# Nanobody design against a STAS domain-containing protein from Mycobacteriaceae

Target sequence: MTVTSIRSRSADRRRFSIGSTALRVDSRTRGRGRTAHTTVSVSGDIDTVNAAEFAATVRDAACGCSGLVLDLTEVDFMAVDGMSALHAINAQVLRGGVEWCVVASPAVARVLGLCDPEGLIPSARIASLRGAEIA

Starting nanobody, numbered sequentially along the chain: EVQLVESGGGLVQPGGSLRLSCAASGFPVSDDLMSWVRQAPGKGLEWIGRINTRGDTKYNPSLQSLVTISRDNSKNTLYLQMNSLRAEDTATYYCARTTIIGFTLVIYWGQGTTVTVSS

Predicted starting complex, target first:
Amino acid sequence: MTVTSIRSRSADRRRFSIGSTALRVDSRTRGRGRTAHTTVSVSGDIDTVNAAEFAATVRDAACGCSGLVLDLTEVDFMAVDGMSALHAINAQVLRGGVEWCVVASPAVARVLGLCDPEGLIPSARIASLRGAEIA
Amino acid sequence: EVQLVESGGGLVQPGGSLRLSCAASGFPVSDDLMSWVRQAPGKGLEWIGRINTRGDTKYNPSLQSLVTISRDNSKNTLYLQMNSLRAEDTATYYCARTTIIGFTLVIYWGQGTTVTVSS
């Protein structure tokens, strides 16, 4: 039995920086079995300069996962070039049979509403639990 | 078994300070976005601020000079420091955990702790 990698369900984190901007990408895996999902969290601005590298970084972080959550809640600005990045990610995850969703900030949601009205980029569901324990 | 238990509320005089605590169990507080929200009697929910997994804070601009959010990972506890309290700060204060389970963004709320600012 390994003293297993420090990559336990709750503590496995990785960080990437893109260019000289503050765009940061962290990945983290939660859960086990068929509920195991990799969350890729992004903070900073997605612009015309970094959109392609953002997409490539997310695709690399998603390699080999069974489910992907792209957490853009800390992205306060996304240029429309970010939509091309999201579509590139979508094409790859579809080819790989990976389920995925985006969790949008208000800024990202506005761009999605304008540029993806048919909802080709899947969005996360939202649930609210008061003081509850999940067994 | 996720639990969030707020404490530290009570009666405080105007101009005073108070530090609220949110003891978390079932997850490390450093793993998820943690927020403070309040609800004054007869009013809607008012967002106070949050601390993200990197430790960066963001605050409601109207409260920014009066509040500080911090956490102590060794005690698995989130804090809200409030200064220069006024009657309008009377409210029930809640901490909240935002996390992602599967493809669902899940928000857990505590039961709240009540702060009354009165002379």
């Amino acid at each position: 039995m390994t003293v297993t990698s420090i990559r336990s369900r709750s503590a496995d984190r990785r960080r990437f920086s893109i260019g000289s901007t503050a765009l940061r990408v962290d990945s983290r895996t939660r859960g086990r079995g068929r509920t195991a999902h990799t969350t890729v969290s992004v903070s900073g601005d997605i612009d015309t300069v970094n959109a392609a590298e953002f997409a490539a970084t997310v695709r690399d972080a998603a390699c080999g996962c069974s489910g992907l959550v792209l957490d853009l809640t800390e992205v306060d600005f996304m240029a429309v070039d970010g939509m091309s990045a999201l579509h590139a990610i979508n094409a790859q995850v579809l080819r790989g049979g990976v389920e995925w969703c985006v969790v949008a900030s208000p800024a990202v949601a506005r761009v999605l509403g304008l540029c993806d009205p048919e909802g080709l980029i899947p969005s996360a569901r939202i649930a609210s639990l008061r003081g509850a324990e999940i067994a | 078994e996720v639990q969030l238990v707020e404490s530290g509320g009570g009666l405080v005089q105007p101009g005073g300070s108070l530090r609220l605590s949110c003891a978390a169990s079932g997850f490390p507080v450093s793993d998820d976005l943690m927020s403070w929200v309040r609800q004054a009697p007869g009013k809607g929910l008012e967002w106070i601020g949050r601390i993200n997994t990197r430790g960066d804070t963001k605050y409601n601009p109207s409260l920014q000079s009066l509040v500080t959010i911090s956490r102590d990972n060794s005690k698995n506890t989130l804090y809200l420091q409030m200064n220069s309290l006024r009657a309008e700060d009377t409210a029930t204060y809640y901490c909240a955990r935002t996390t992602i389970i599967g493809f669902t963004l899940v928000i857990y709320w505590g039961q709240g702790t009540t702060v009354t600012v009165s002379s």

All structures and binding outcomes described here were computed, and none was measured.

## The CDR3 tip

Trial 1, G to M at position 102, was a predicted setback. The binder's glycine had lightly brushed target H37 and V69, and with methionine no reliable pose emerged. There may have been little room for a side chain here.

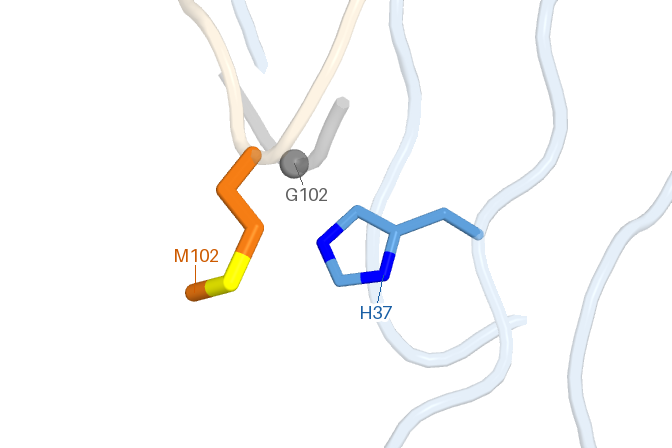
G to M at position 102 beside target H37, with the old side chain gray, the new one orange and target residues blue. Throughout, dashed lines are the polar contacts of just the one model drawn; the text follows the consensus of the predictions, so the two can differ.

In trial 2, the variant with G to W at position 102 was predicted to engage the target less strongly than the baseline, still the starting design. Its placement was also uncertain. Both replacements added bulk and restricted the backbone, so glycine's small size or its flexibility could have mattered.

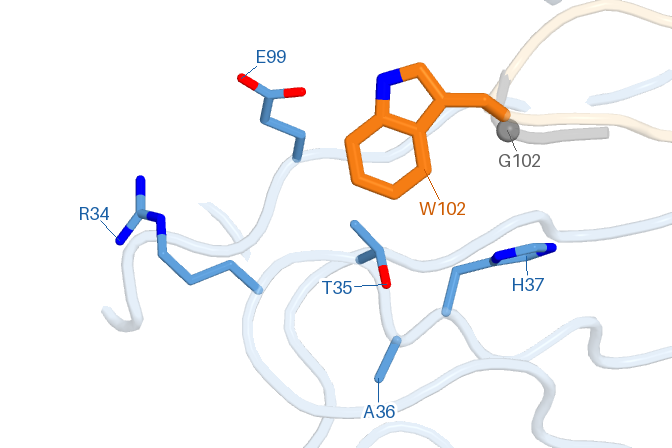
G to W at position 102, with target R34, T35, A36, H37 and E99.

Trial 3, F to V at position 103, was flagged for a predicted affinity loss. The binder's phenylalanine had nestled against target H37, G67, V69, E99, W100 and C101, its backbone hydrogen-bonded to that of target R125. Valine gave no dependable pose, perhaps because it was too short to cover this largely nonpolar patch.

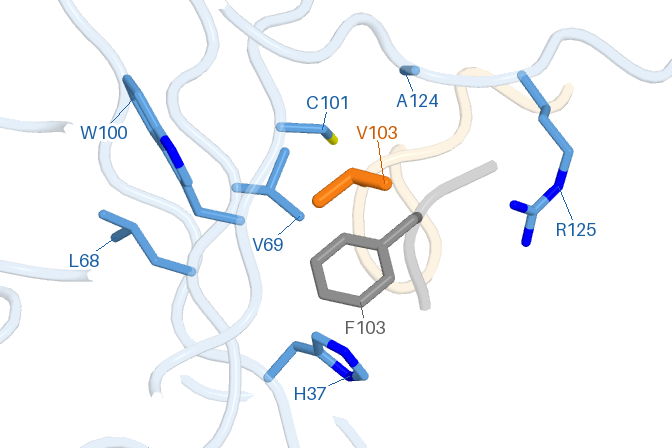
F to V at position 103, overlaid on the earlier pose, with target H37, V69, W100, C101 and R125.

## CDR3 and CDR1

Trial 4, T to H at position 98 in CDR3, was a predicted improvement and became the baseline. Neither residue kept a steady contact with the target, so direct contacts did not explain the result. Binder N52 gained a hydrogen bond and packing with target E74, suggesting an indirect effect on how the loops sat.

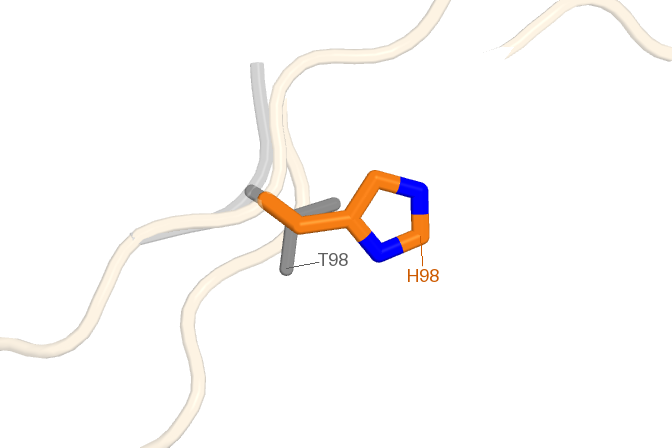
T to H at position 98, with no target residue near enough to be drawn.

Trial 5 combined F to N at position 103 with V to L at position 106, and the variant was predicted to bind far less strongly than the baseline. Binder F103 had covered the patch around target V69, and binder V106 had rested against target L129. The variant could not be placed reliably. Replacing the ring with a small polar amide was the likelier cause, given trial 3, but the substitutions were not separated.

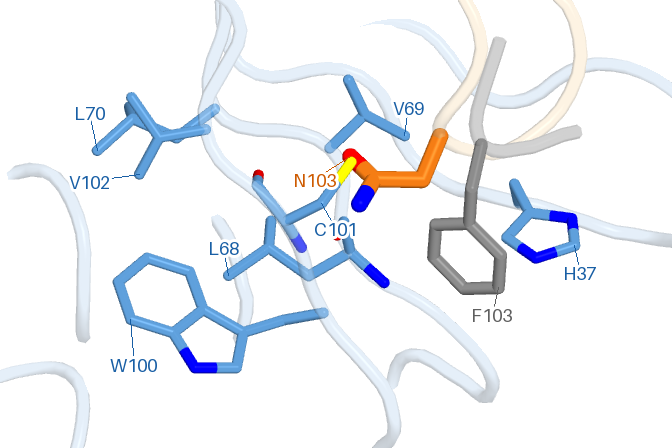
F to N at position 103, overlaid on the earlier pose, with target H37, V69, W100 and C101.

Trial 6, L to I at position 33 in CDR1, registered as making little difference to predicted affinity and was not kept. Both isomers lay against target E74, so moving the branch point apparently changed little.

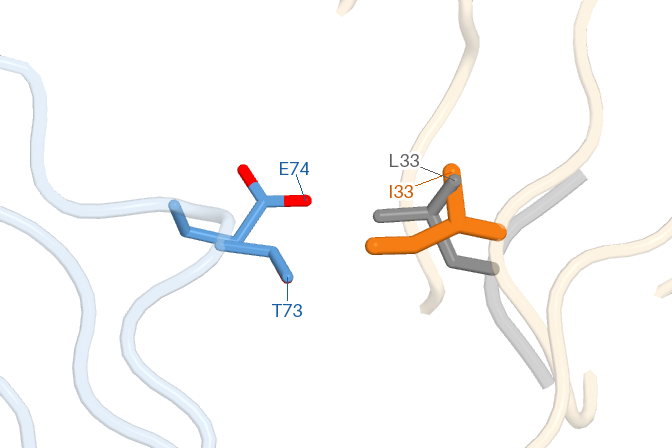
L to I at position 33, with target T73 and E74.

Trial 7, F to H at position 103, was a large predicted setback. The phenylalanine's contacts with target H37, V69, E99, W100 and C101 gave way to an uncertain pose. Histidine is aromatic but smaller and more polar, which suggested that a ring alone was not enough for this patch.

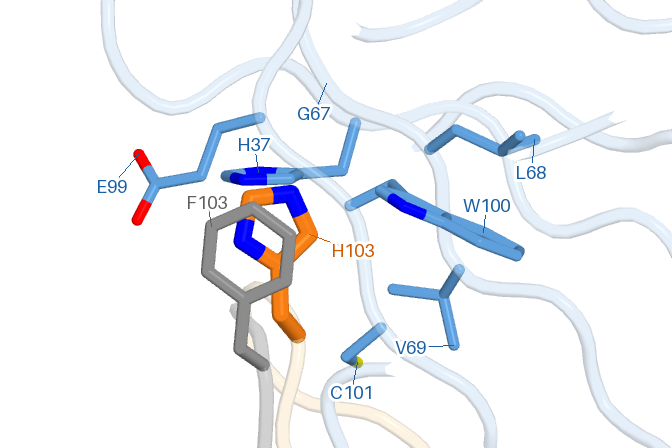
F to H at position 103, overlaid on the earlier pose, with target H37, G67, V69, E99, W100 and C101.

In trial 8, the variant with T to V at position 104 in CDR3 was expected to bind about as strongly as the baseline, which stayed in place. Valine, similar in shape to threonine, kept the contacts with target R125 and I126, so the hydroxyl seemed dispensable. Elsewhere, binder L105 reached target I126, while binder R54 lost its hydrogen bond to target S43 and came near the like charge of target R15.

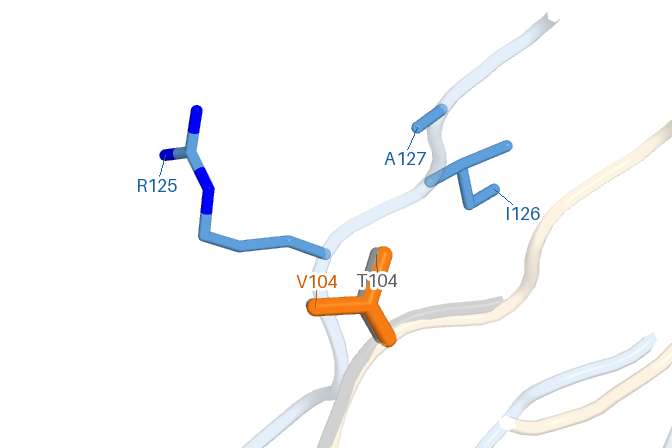
T to V at position 104, with target R125, I126 and A127.

## CDR2 and its neighboring loops

Trial 9, R to Y at position 54 in CDR2, was flagged for a predicted affinity gain and carried forward. The arginine had formed salt bridges with target D26 and E74 and a hydrogen bond with target S43, but sat close to positively charged target R24. Tyrosine instead lay against target R15 and R24.

Binder T53 gained a hydrogen bond to target R15, binder D56 a salt bridge to target R24, and binder G110 a backbone hydrogen bond to target R130, although binder N52 lost its packing with target E74. A neutral ring probably suited the two target arginines because it offered a flat surface without charge repulsion.

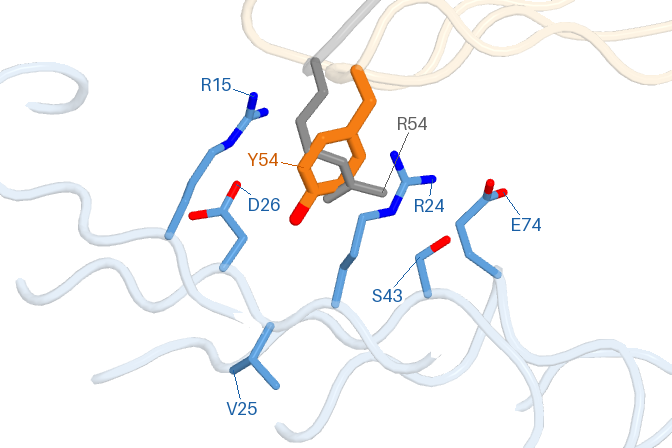
R to Y at position 54, with target R15, R24, D26, S43 and E74.

Trial 10, F to W at position 103, was a large predicted setback. Tryptophan touched the same target residues as phenylalanine and kept the backbone bond to target R125. Binder I100 and T104 gained contacts with target T39 and A127, respectively, while binder N52 lost its hydrogen bond to target E74. These shifts did not readily explain so large a loss, though the bigger ring may have strained the fit.

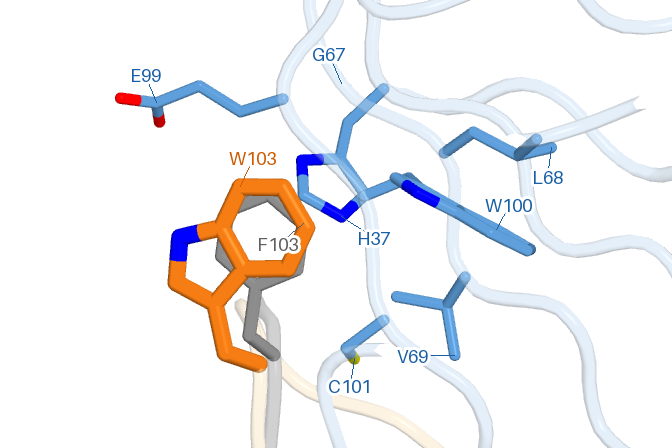
F to W at position 103, with target H37, G67, V69, E99, W100 and C101.

Trial 11 paired L to I at position 33 with H to Q at position 98, and the variant was predicted to engage the target more strongly than the baseline. Both substitutions were kept. Binder I33 stayed against target E74, while Q98 formed a hydrogen bond to target T73 that histidine had not made. Binder D31 also gained a salt bridge with target R28, and framework W109 a hydrogen bond to target S128. The flexible glutamine amide was the likelier contributor, since isoleucine alone had been neutral, although on an earlier baseline.

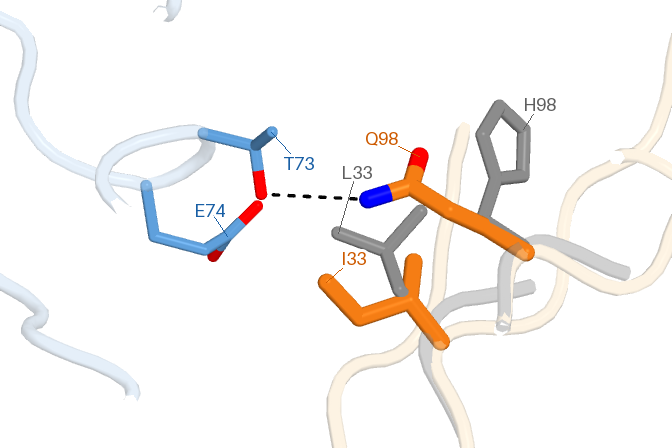
L to I at position 33 and H to Q at position 98, with target T73 and E74.

Trial 12, D to T at position 56 in CDR2, registered a predicted affinity loss. The aspartate had formed a salt bridge with target R24, which the uncharged threonine only grazed. Losing that charge pair was the probable cause.

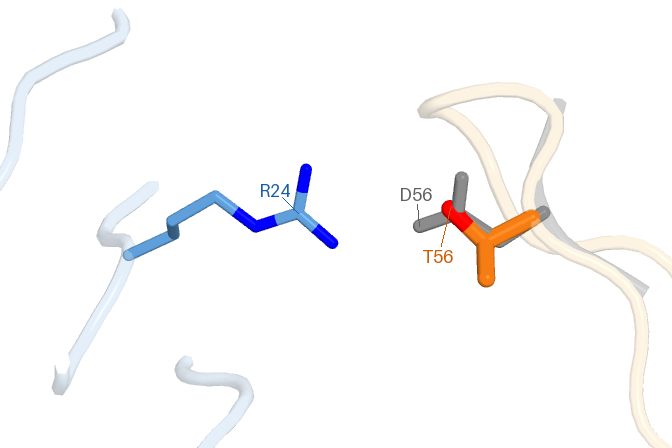
D to T at position 56, with target R24.

Trial 13, D to Q at position 31 in CDR1 with L to M at position 105 in CDR3, was a predicted setback. Glutamine kept the packing and backbone hydrogen bond with target R28 but lost aspartate's salt bridges to target R13 and R28. Methionine retained leucine's contacts and added target I126, while binder I100 lost contact with target D71. The missing charge was a plausible cause, though neither substitution was tested alone.

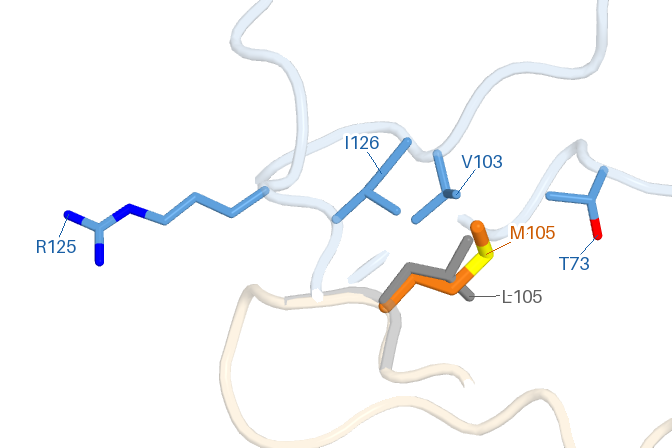
L to M at position 105, with target T73, V103, R125 and I126.

In trial 14, the variant with Y to R at position 54 was predicted to bind far less strongly than the baseline. Arginine still lay against target R15 and R24 and made a salt bridge with target D26, but it put a positive charge beside two others. Binder T53 lost its hydrogen bond to target R15, binder I100 traded target D71 for T39, and binder D31 gained a backbone hydrogen bond to target R13. Repulsion apparently outweighed the gains, consistent with trial 9.

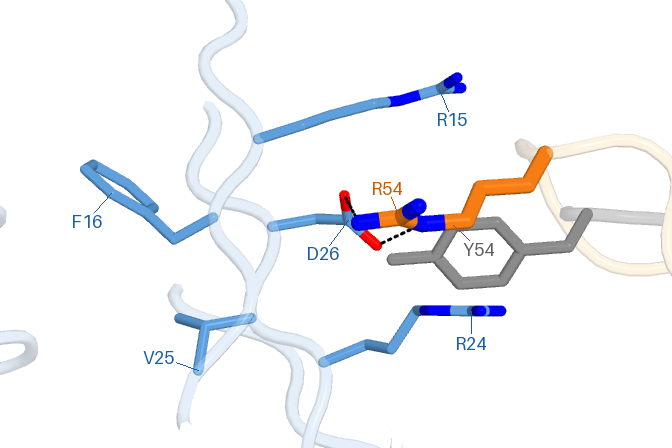
Y to R at position 54, with target R15, R24 and D26.

Trial 15, I to K at position 33 with Y to S at position 54, was flagged for a large predicted affinity loss. Lysine turned the packing against target E74 into a salt bridge, but serine made no lasting contact where tyrosine had met target R15 and R24. The hydrogen bonds from binder T53 to target R15 and from binder Q98 to target T73 also disappeared. Serine may have been too small, lysine may have disturbed Q98, or both.

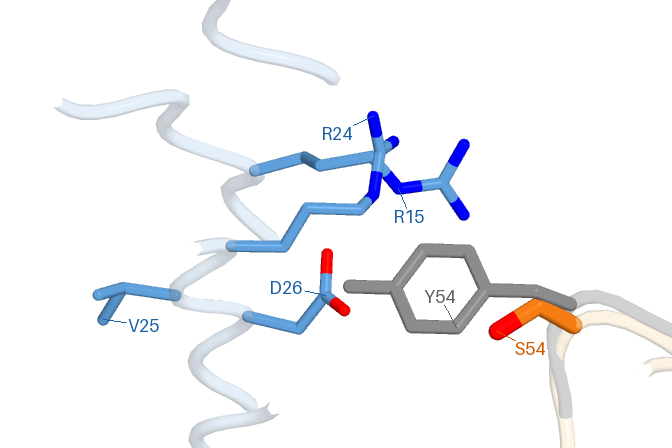
Y to S at position 54, with target R15, R24, V25 and D26.

## The CDR3 strand

Trial 16, L to M at position 105 with V to W at position 106, was predicted to be neutral and was not kept. Methionine preserved the contact with target V103 and the backbone bonds to target R125 and A127. It also reached target I126, which binder T104 no longer touched. Tryptophan added target A127 to valine's contact with target L129. Extra bulk may have mattered little because this stretch relied mainly on backbone pairing.

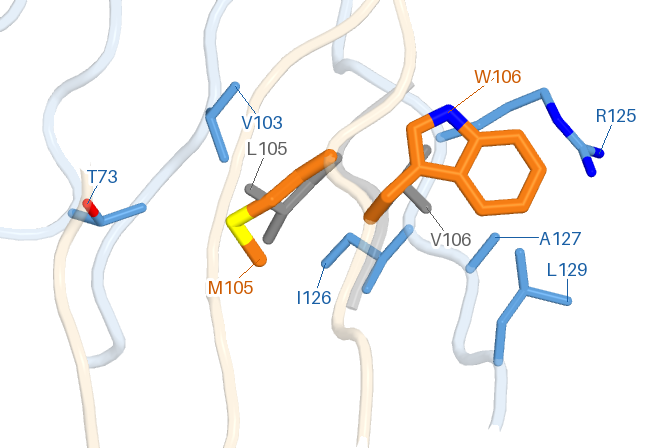
L to M at position 105 and V to W at position 106, with target V103, R125, I126, A127 and L129.

## The whole interface

The best design came from trial 11 and was predicted to bind far better than the start, with a confidently modelled interface. It carried L to I at position 33, R to Y at position 54 and T to Q at position 98.

Final sequence: EVQLVESGGGLVQPGGSLRLSCAASGFPVSDDIMSWVRQAPGKGLEWIGRINTYGDTKYNPSLQSLVTISRDNSKNTLYLQMNSLRAEDTATYYCARQTIIGFTLVIYWGQGTTVTVSS

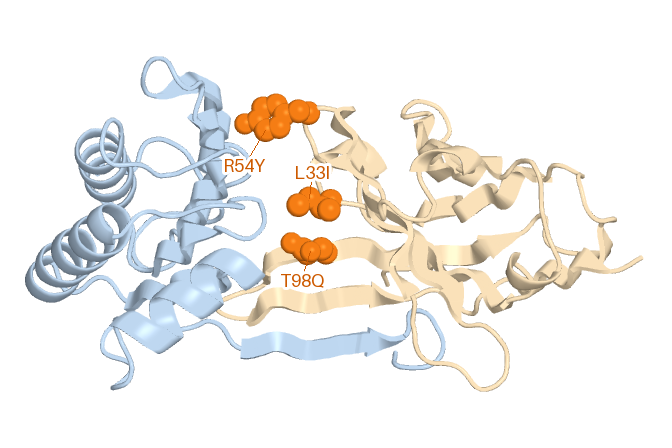
The final complex, with the target pale blue, the binder pale orange and the side chains that differ from the start as orange spheres.

The predictions favored a binder whose backbone at positions 103, 105, 107 and 109 paired with the target from R125 to G131. The nonpolar replacements tried at binder positions 104 to 106 brought no gain. Binder position 103 was best served by phenylalanine against the patch around target V69 and C101, since smaller, more polar and larger residues all fared worse. Next to it, glycine at position 102 was preferred to bulky side chains.

Across the target's arginine-rich face, the predictions favored a neutral aromatic at binder position 54, with aspartates at 56 for target R24 and at 31 for target R13 and R28. Near target T73 and E74, they favored glutamine at binder position 98 together with an aliphatic residue at 33. Binder R50 and K58 paired with target E74 and D76 but were never varied. The changes to avoid, by these predictions, were replacing binder F103, enlarging G102, removing the acidic partners of the target's arginines and placing a positive charge at position 54.